# Mutating an antibody Fv against a Micromonospora flavin reductase

The target is flavin reductase from Micromonospora, possibly a single domain of it: MSTHGPVLPIWSCDGCGAPWPCATRRRELQAEFVDAPMSLALYMGSQFVRAAEDLTRAPAGTLHRRFLGWLR

The starting Fv, numbered sequentially along each chain: VH: QVQLQQSGAELVKPGASVKLSCKASGYTSKSYLIYWVKQRPGQGLEWIGEINTKDGEKNFNEKFKSKATLTVDKSSSTAYMQLSSLTSEDSAVYYCTRPHPPDYWGQGTLVTVSA VL: DIQMTQSPASLSVSVGETVTITCRASENIDDGLAWYQQKQGKSPQLLVYAADNLMDGVPSRFSGSGSGTQYSLKINSLQSEDFGSYYCQHIDSNSRTFGGGTKLEIK

The two are predicted to dock like this:
């Protein structure tokens, strides 16, 4: 279980305080989903939708880049 | 309501050590991370290091690795920073903060190093 | 280590003006940037998290923007309570570097 999970509803990283997903979490997820890139995209898409509901003062385009833009 | 209460001002001699405290109260925190930040008079902010109060893990700015020692007493909800081998460069206000949004900051502790 | 270059170092402006403070990172920081306000004699306070997410209670005249290596904090229609110092900070798994600060003074 990752120590770099999100602190809800603020979506900061529990382990380092950076905006979730932090660099460490991105690396963990890429390794975990190395053979399943579509599954990673679906997982992150579901997290983006949840985050958009919580982070009402954050612009949607920037949230999209944050949650999905690091995917290939 | 969450508050971080820091210990009072310190006047110390060069070469001595000082131990600053940061006590959390009013607390239903979901975050365990405490940062320490230095601000010299009229200057900007410098991150010193951090301690995770859940597991005691620490991370330091390399500049402060030999200067600062971070500890926590879970029973009193108090984090500590010890500064060693004090010089005039260590004269500053030192803040503790819980940096996750919403952030909480201590009021700062003034340390003055004077012969 | 990532370097954070904040500009300007100081500004002298009048109430009602619009100001922009910039922070340049030495490499891409992927929106891992916060903005703080510090009023004279007080602790810093978070204004913006993750480049452009305004904290609750922060007036909408404040906005964060940018991506990659270049980020800005904009204050529209400056109010008297907005004078003080402003700092950017890069936060990720391995970095917590502050910019040098911007002192915003009344003209």

All structures and outcomes here come from computational prediction, and no binding was measured.

## 1. What does light S93D do?

Light Ser93, in CDR-L3, hydrogen-bonds to the side chain and backbone of target Thr24. The mutation is predicted to be beneficial and becomes the incumbent, the best design so far. Asp93 keeps those bonds, contacts target Cys16 and Ala23, and forms a salt bridge with target Arg27. That charge pairing probably outweighs a lost bond from heavy Tyr35 to the target backbone.

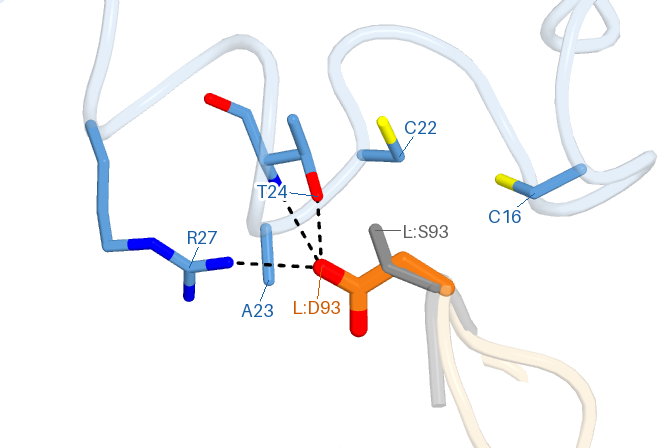
Light S93D near target Thr24 and Arg27, with the old side chain gray, the new one orange and target residues blue. Throughout, dashed lines are the polar contacts of just the one model drawn; the description keeps to bonds found in a majority of the models.

## 2. How does heavy P101H fare?

Heavy Pro101, in CDR-H3, rests against target Ile10. Predicted binding is greatly reduced, and the incumbent stays. No reliable pose emerges, so any explanation is tentative: histidine may lose both proline's nonpolar fit and its restraint on the loop.

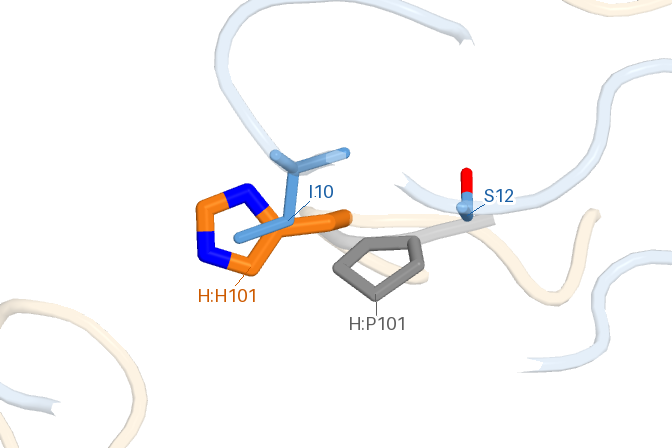
Heavy P101H laid onto the earlier pose, near target Ile10 and Ser12.

## 3. What happens with light L54W?

Light Leu54, in CDR-L2, lies against target Arg57. The mutation is predicted to impair binding severely and is dropped. Trp54 still touches Arg57, but light Asp52 and Met55 lose hydrogen bonds to target Thr62 and Arg57, respectively. The bulky ring may unsettle the surrounding loop.

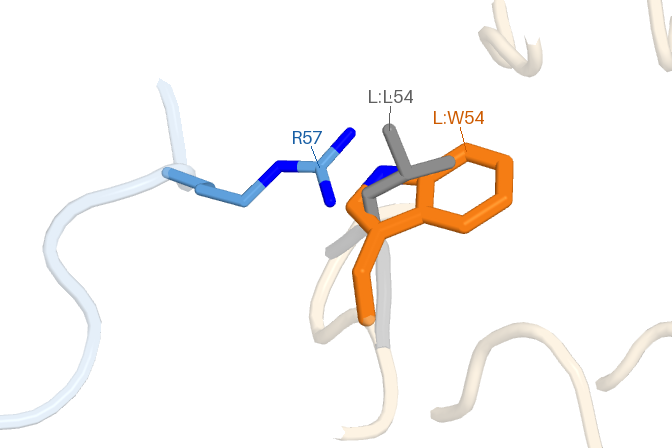
Light L54W beside target Arg57.

## 4. What is the effect of light G32Y?

Light Gly32, in CDR-L1, only grazes target Pro19. The predicted effect is positive, and this variant becomes the incumbent. Tyr32 packs against target Pro19 and Cys22 and hydrogen-bonds to Arg26 and the backbone of Pro21 and Ala23. It appears to fill vacant space while finding polar partners.

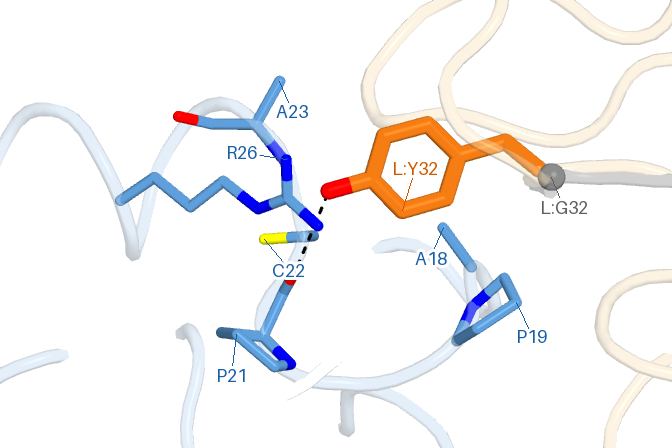
Light G32Y among target Pro19, Pro21, Cys22, Ala23 and Arg26.

## 5. What does light Y32F+Y49W+N53R+L54S do?

Light Tyr32 holds the contacts just described. Framework Tyr49 covers target Ser12 and Pro19 and bonds to the backbone of Gly17 and Ala18, while light Asn53 and Leu54 touch target Ala58 and Arg57. The set is predicted to be strongly deleterious and is discarded.

The pose shifts. Phe32 and Trp49 touch the target without the tyrosines' hydrogen bonds, Arg53 and Ser54 find no lasting partner, and light Asp31 loses its salt bridge to target Arg65. No single mutation can be blamed.

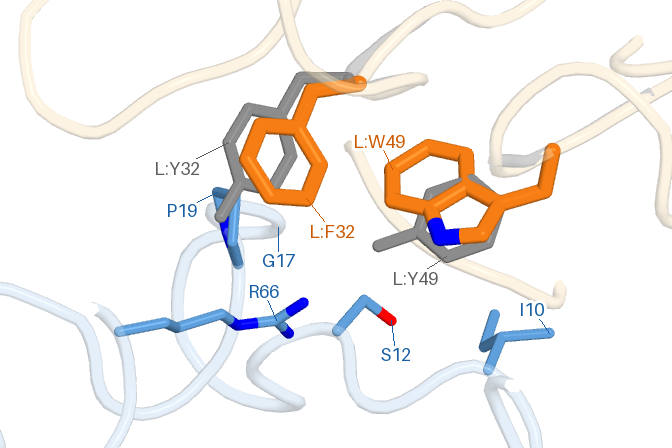
Light Y32F+Y49W near target Ser12, Gly17, Pro19 and Arg66, with the old binder laid onto the new pose.

## 6. What follows from light D92G?

Light Asp92, in CDR-L3, makes only glancing contact with target Cys16 and Ala18. Predicted binding is improved, giving a new incumbent. Gly92 is equally peripheral, but light Asn53 gains a bond to the backbone of target Ala58, and light Ile91 moves from target Ala18 to Pro19. The contacts do not clearly explain the gain; glycine may let the loop relax.

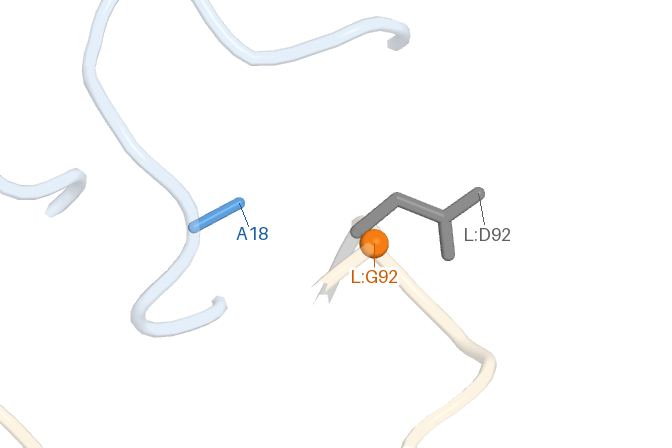
Light D92G near target Ala18.

## 7. How does heavy K30Y with light A50Y+N53R+R96T fare?

Heavy Lys30 brushes target Asp14, and light Ala50 sits against target Pro19. Light Asn53 and Arg96 bond to the backbone of target Ala58 and Cys16, respectively. The predicted effect is strongly negative, so the incumbent stands.

The Fv docks differently: Tyr50 meets target Ile10 and Leu55, Arg53 bonds to the backbone of target Asp54, Thr96 disengages, and Tyr30 stays marginal. Crowding at light 50 is one possible cause among several.

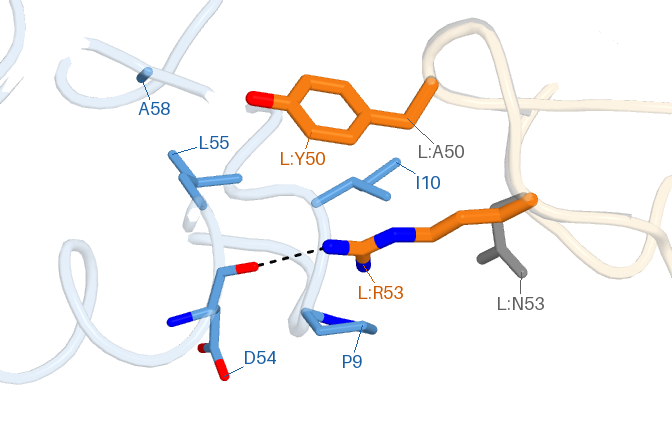
Light N53R+A50Y near target Ile10, Asp54 and Leu55, with the old binder laid onto the new pose.

## 8. What about heavy P102R with light Y32G+D52W+N53L?

Heavy Pro102 skims target Ile10, and light Tyr32 engages target Pro19 through Arg26. In CDR-L2, Asp52 contacts target Pro59 and bonds to Thr62, while Asn53 holds target Ala58. The combination is predicted to improve binding, and all its mutations enter the incumbent.

Trp52 spreads across target Leu55, Arg57, Ala58, Pro59 and Thr62, and Leu53 meets Ile10. Arg102 and the restored Gly32 hardly touch the target. Heavy Lys30 and Ser31 gain bonds to target Asp14, while heavy His100 releases target Ser12. Broader nonpolar packing plausibly helps, though this variant cannot apportion credit.

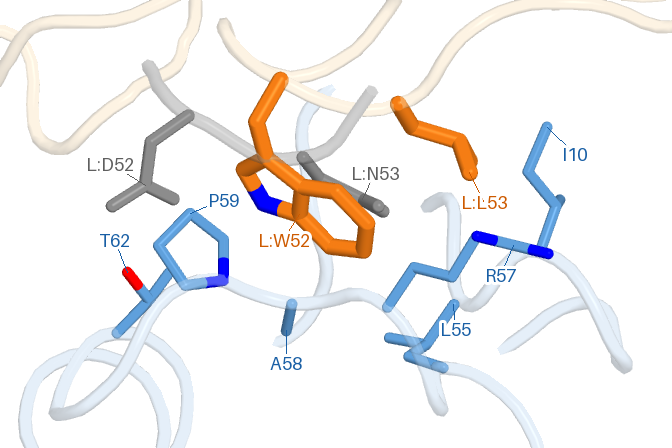
Light D52W+N53L with target Ile10, Leu55, Arg57, Ala58, Pro59 and Thr62.

## 9. What does light Y49W do alone?

Light Tyr49 now covers target Ile10, Ser12 and Pro19, still bonding to the backbone of Gly17 and Ala18. The mutation is predicted to be neutral, and tyrosine stays. Trp49 loses those bonds but keeps the packing and extends it to Ala18, suggesting that a broader ring can compensate.

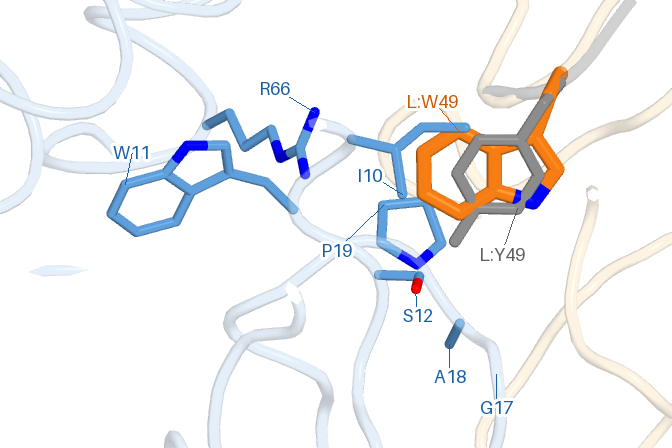
Light Y49W among target Ile10, Ser12, Gly17, Ala18 and Pro19.

## 10. How does heavy S29F turn out?

Heavy Ser29, in CDR-H1, has only a faint contact with target Asp14. Predicted binding is reduced, so serine is retained. Phe29 finds no consistent partner, heavy Lys30 and Ser31 lose their bonds to Asp14, and heavy Pro99 leaves target Cys16. The ring may reshape the loop, though those losses need not be the cause.

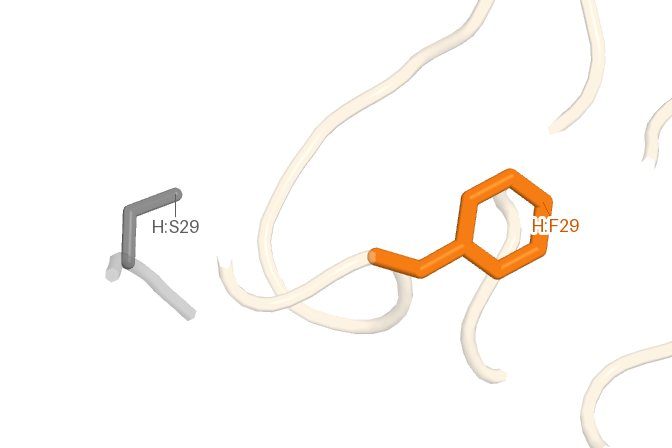
Heavy S29F, with the old binder laid onto the new pose and no target residue close enough to draw.

## 11. What comes of light D30G+D31H+A50K+W52F?

Light Asp30 and Asp31 form salt bridges with target Arg26 and Arg65, respectively. Light Ala50 touches target Pro19, and Trp52 covers the patch around target Pro59. These mutations are predicted to be highly deleterious and are not kept. The pose is too uncertain to assign contacts. Removing acids and adding lysine probably suits this arginine-rich surface poorly, but the effects cannot be separated.

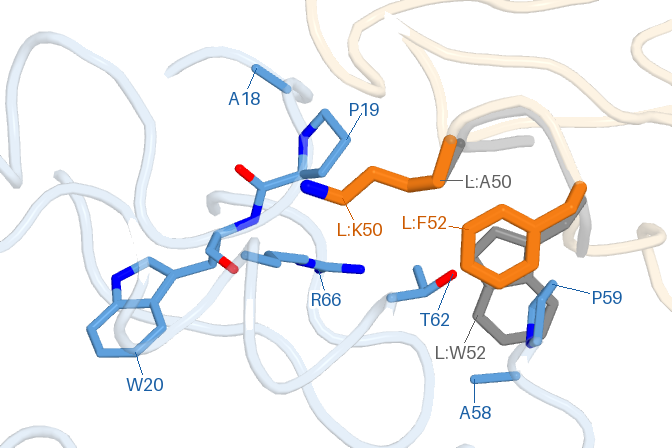
Light W52F+A50K laid onto the earlier pose, near target Pro19, Pro59, Thr62 and Arg66.

## 12. What is the effect of heavy P99T?

Heavy Pro99, in CDR-H3, leans on target Cys16. Predicted binding is essentially unchanged, and the incumbent remains. Thr99 loses that contact, and the bonds from heavy Lys30 and Ser31 to target Asp14 vanish, while light Ile91 gains target Gly17. These heavy-chain contacts therefore seem dispensable, and their loss alone is unlikely to explain S29F.

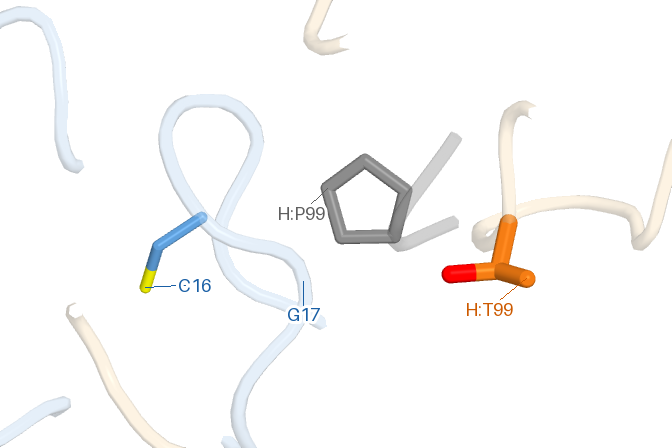
Heavy P99T near target Cys16 and Gly17.

## 13. What happens with heavy R102K?

Heavy Arg102 lightly brushes target Pro9 and Ile10. The predicted effect is neutral, so arginine stays. Lys102 keeps the charge but makes no persistent contact, consistent with a position at the interface's edge.

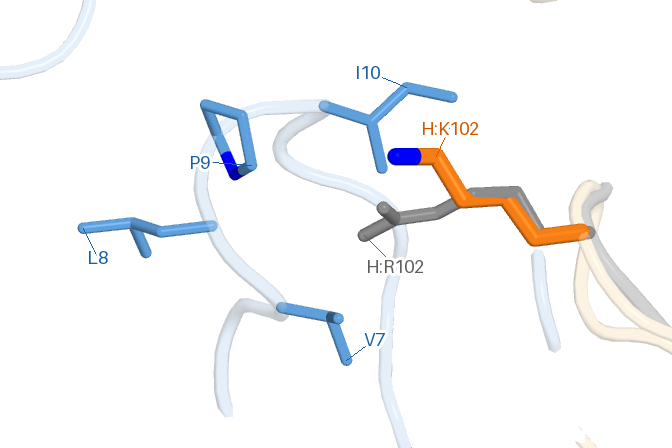
Heavy R102K near target Pro9 and Ile10.

## 14. What does light W52D do?

Light Trp52 spans target Leu55, Arg57, Ala58, Pro59 and Thr62. Restoring aspartate is predicted to impair binding sharply, and tryptophan is kept. Asp52 retains only Pro59 and Thr62, and neither its bond to Thr62 nor a new salt bridge from light Asp56 to target Arg57 compensates. This isolates position 52 and suggests that the ring's broad packing is central to variant 8.

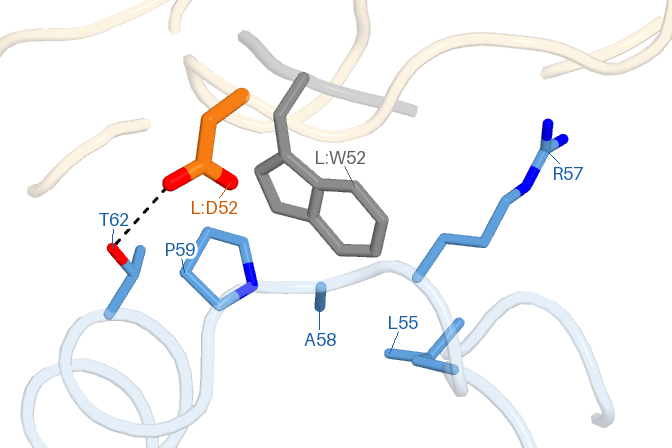
Light W52D with target Leu55, Arg57, Ala58, Pro59 and Thr62.

## 15. How does light A50L fare?

Light Ala50 sits against target Pro19. The mutation is predicted to be strongly deleterious and is rejected. Leu50 also reaches target Ile10 and Ser12, but the pose shifts and light Asp31 loses its salt bridge to target Arg65. The site probably has room only for a small side chain, which also fits the variants containing tyrosine or lysine here.

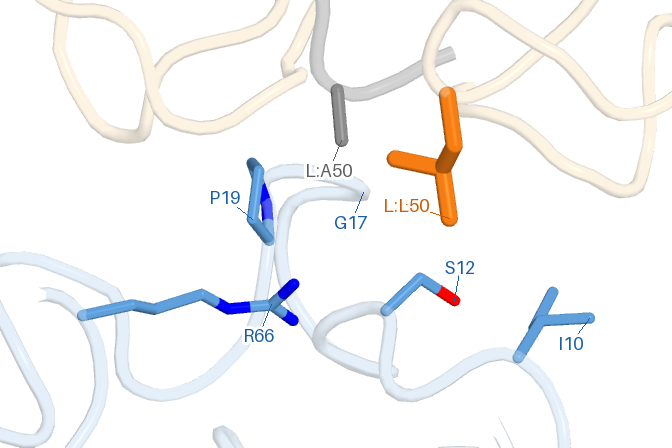
Light A50L near target Ile10, Ser12 and Pro19, with the old binder laid onto the new pose.

## What does this target want from a binder?

The best design is variant 8, carrying heavy P102R and light D52W+N53L+D92G+S93D. Its interface is confidently modelled, and its predicted binding is much better than the starting Fv's.

Its sequence: VH: QVQLQQSGAELVKPGASVKLSCKASGYTSKSYLIYWVKQRPGQGLEWIGEINTKDGEKNFNEKFKSKATLTVDKSSSTAYMQLSSLTSEDSAVYYCTRPHPRDYWGQGTLVTVSA VL: DIQMTQSPASLSVSVGETVTITCRASENIDDGLAWYQQKQGKSPQLLVYAAWLLMDGVPSRFSGSGSGTQYSLKINSLQSEDFGSYYCQHIGDNSRTFGGGTKLEIK

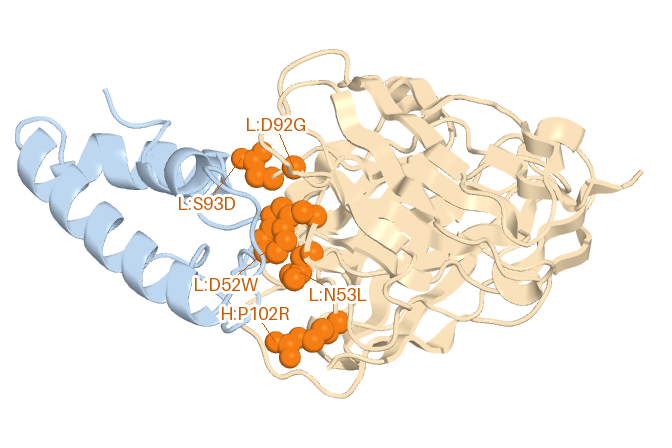
The final complex, with the target pale blue, the binder pale orange and side chains that differ from the start as orange spheres.

The predictions favor an interface carried mainly by the light chain. They call for a large aromatic at light 52, covering the target from Leu55 to Thr62, and an acid at light 93, facing target Arg27. Light Asp30 and Asp31 pair with target Arg26 and Arg65, though neither is tested alone. Around target Pro19, tyrosine or tryptophan suits light 49, with a small residue at light 50. Glycine is favored at light 92. Tyrosine at light 32 helps in an earlier background but is absent from the best design.

On the heavy chain, Pro101 against target Ile10 appears important, while positions 99 and 102 tolerate the substitutions tried. The predictions argue against added bulk at light 50, light 54 and heavy 29, histidine at heavy 101, and trading the ring at light 52 for a small acid.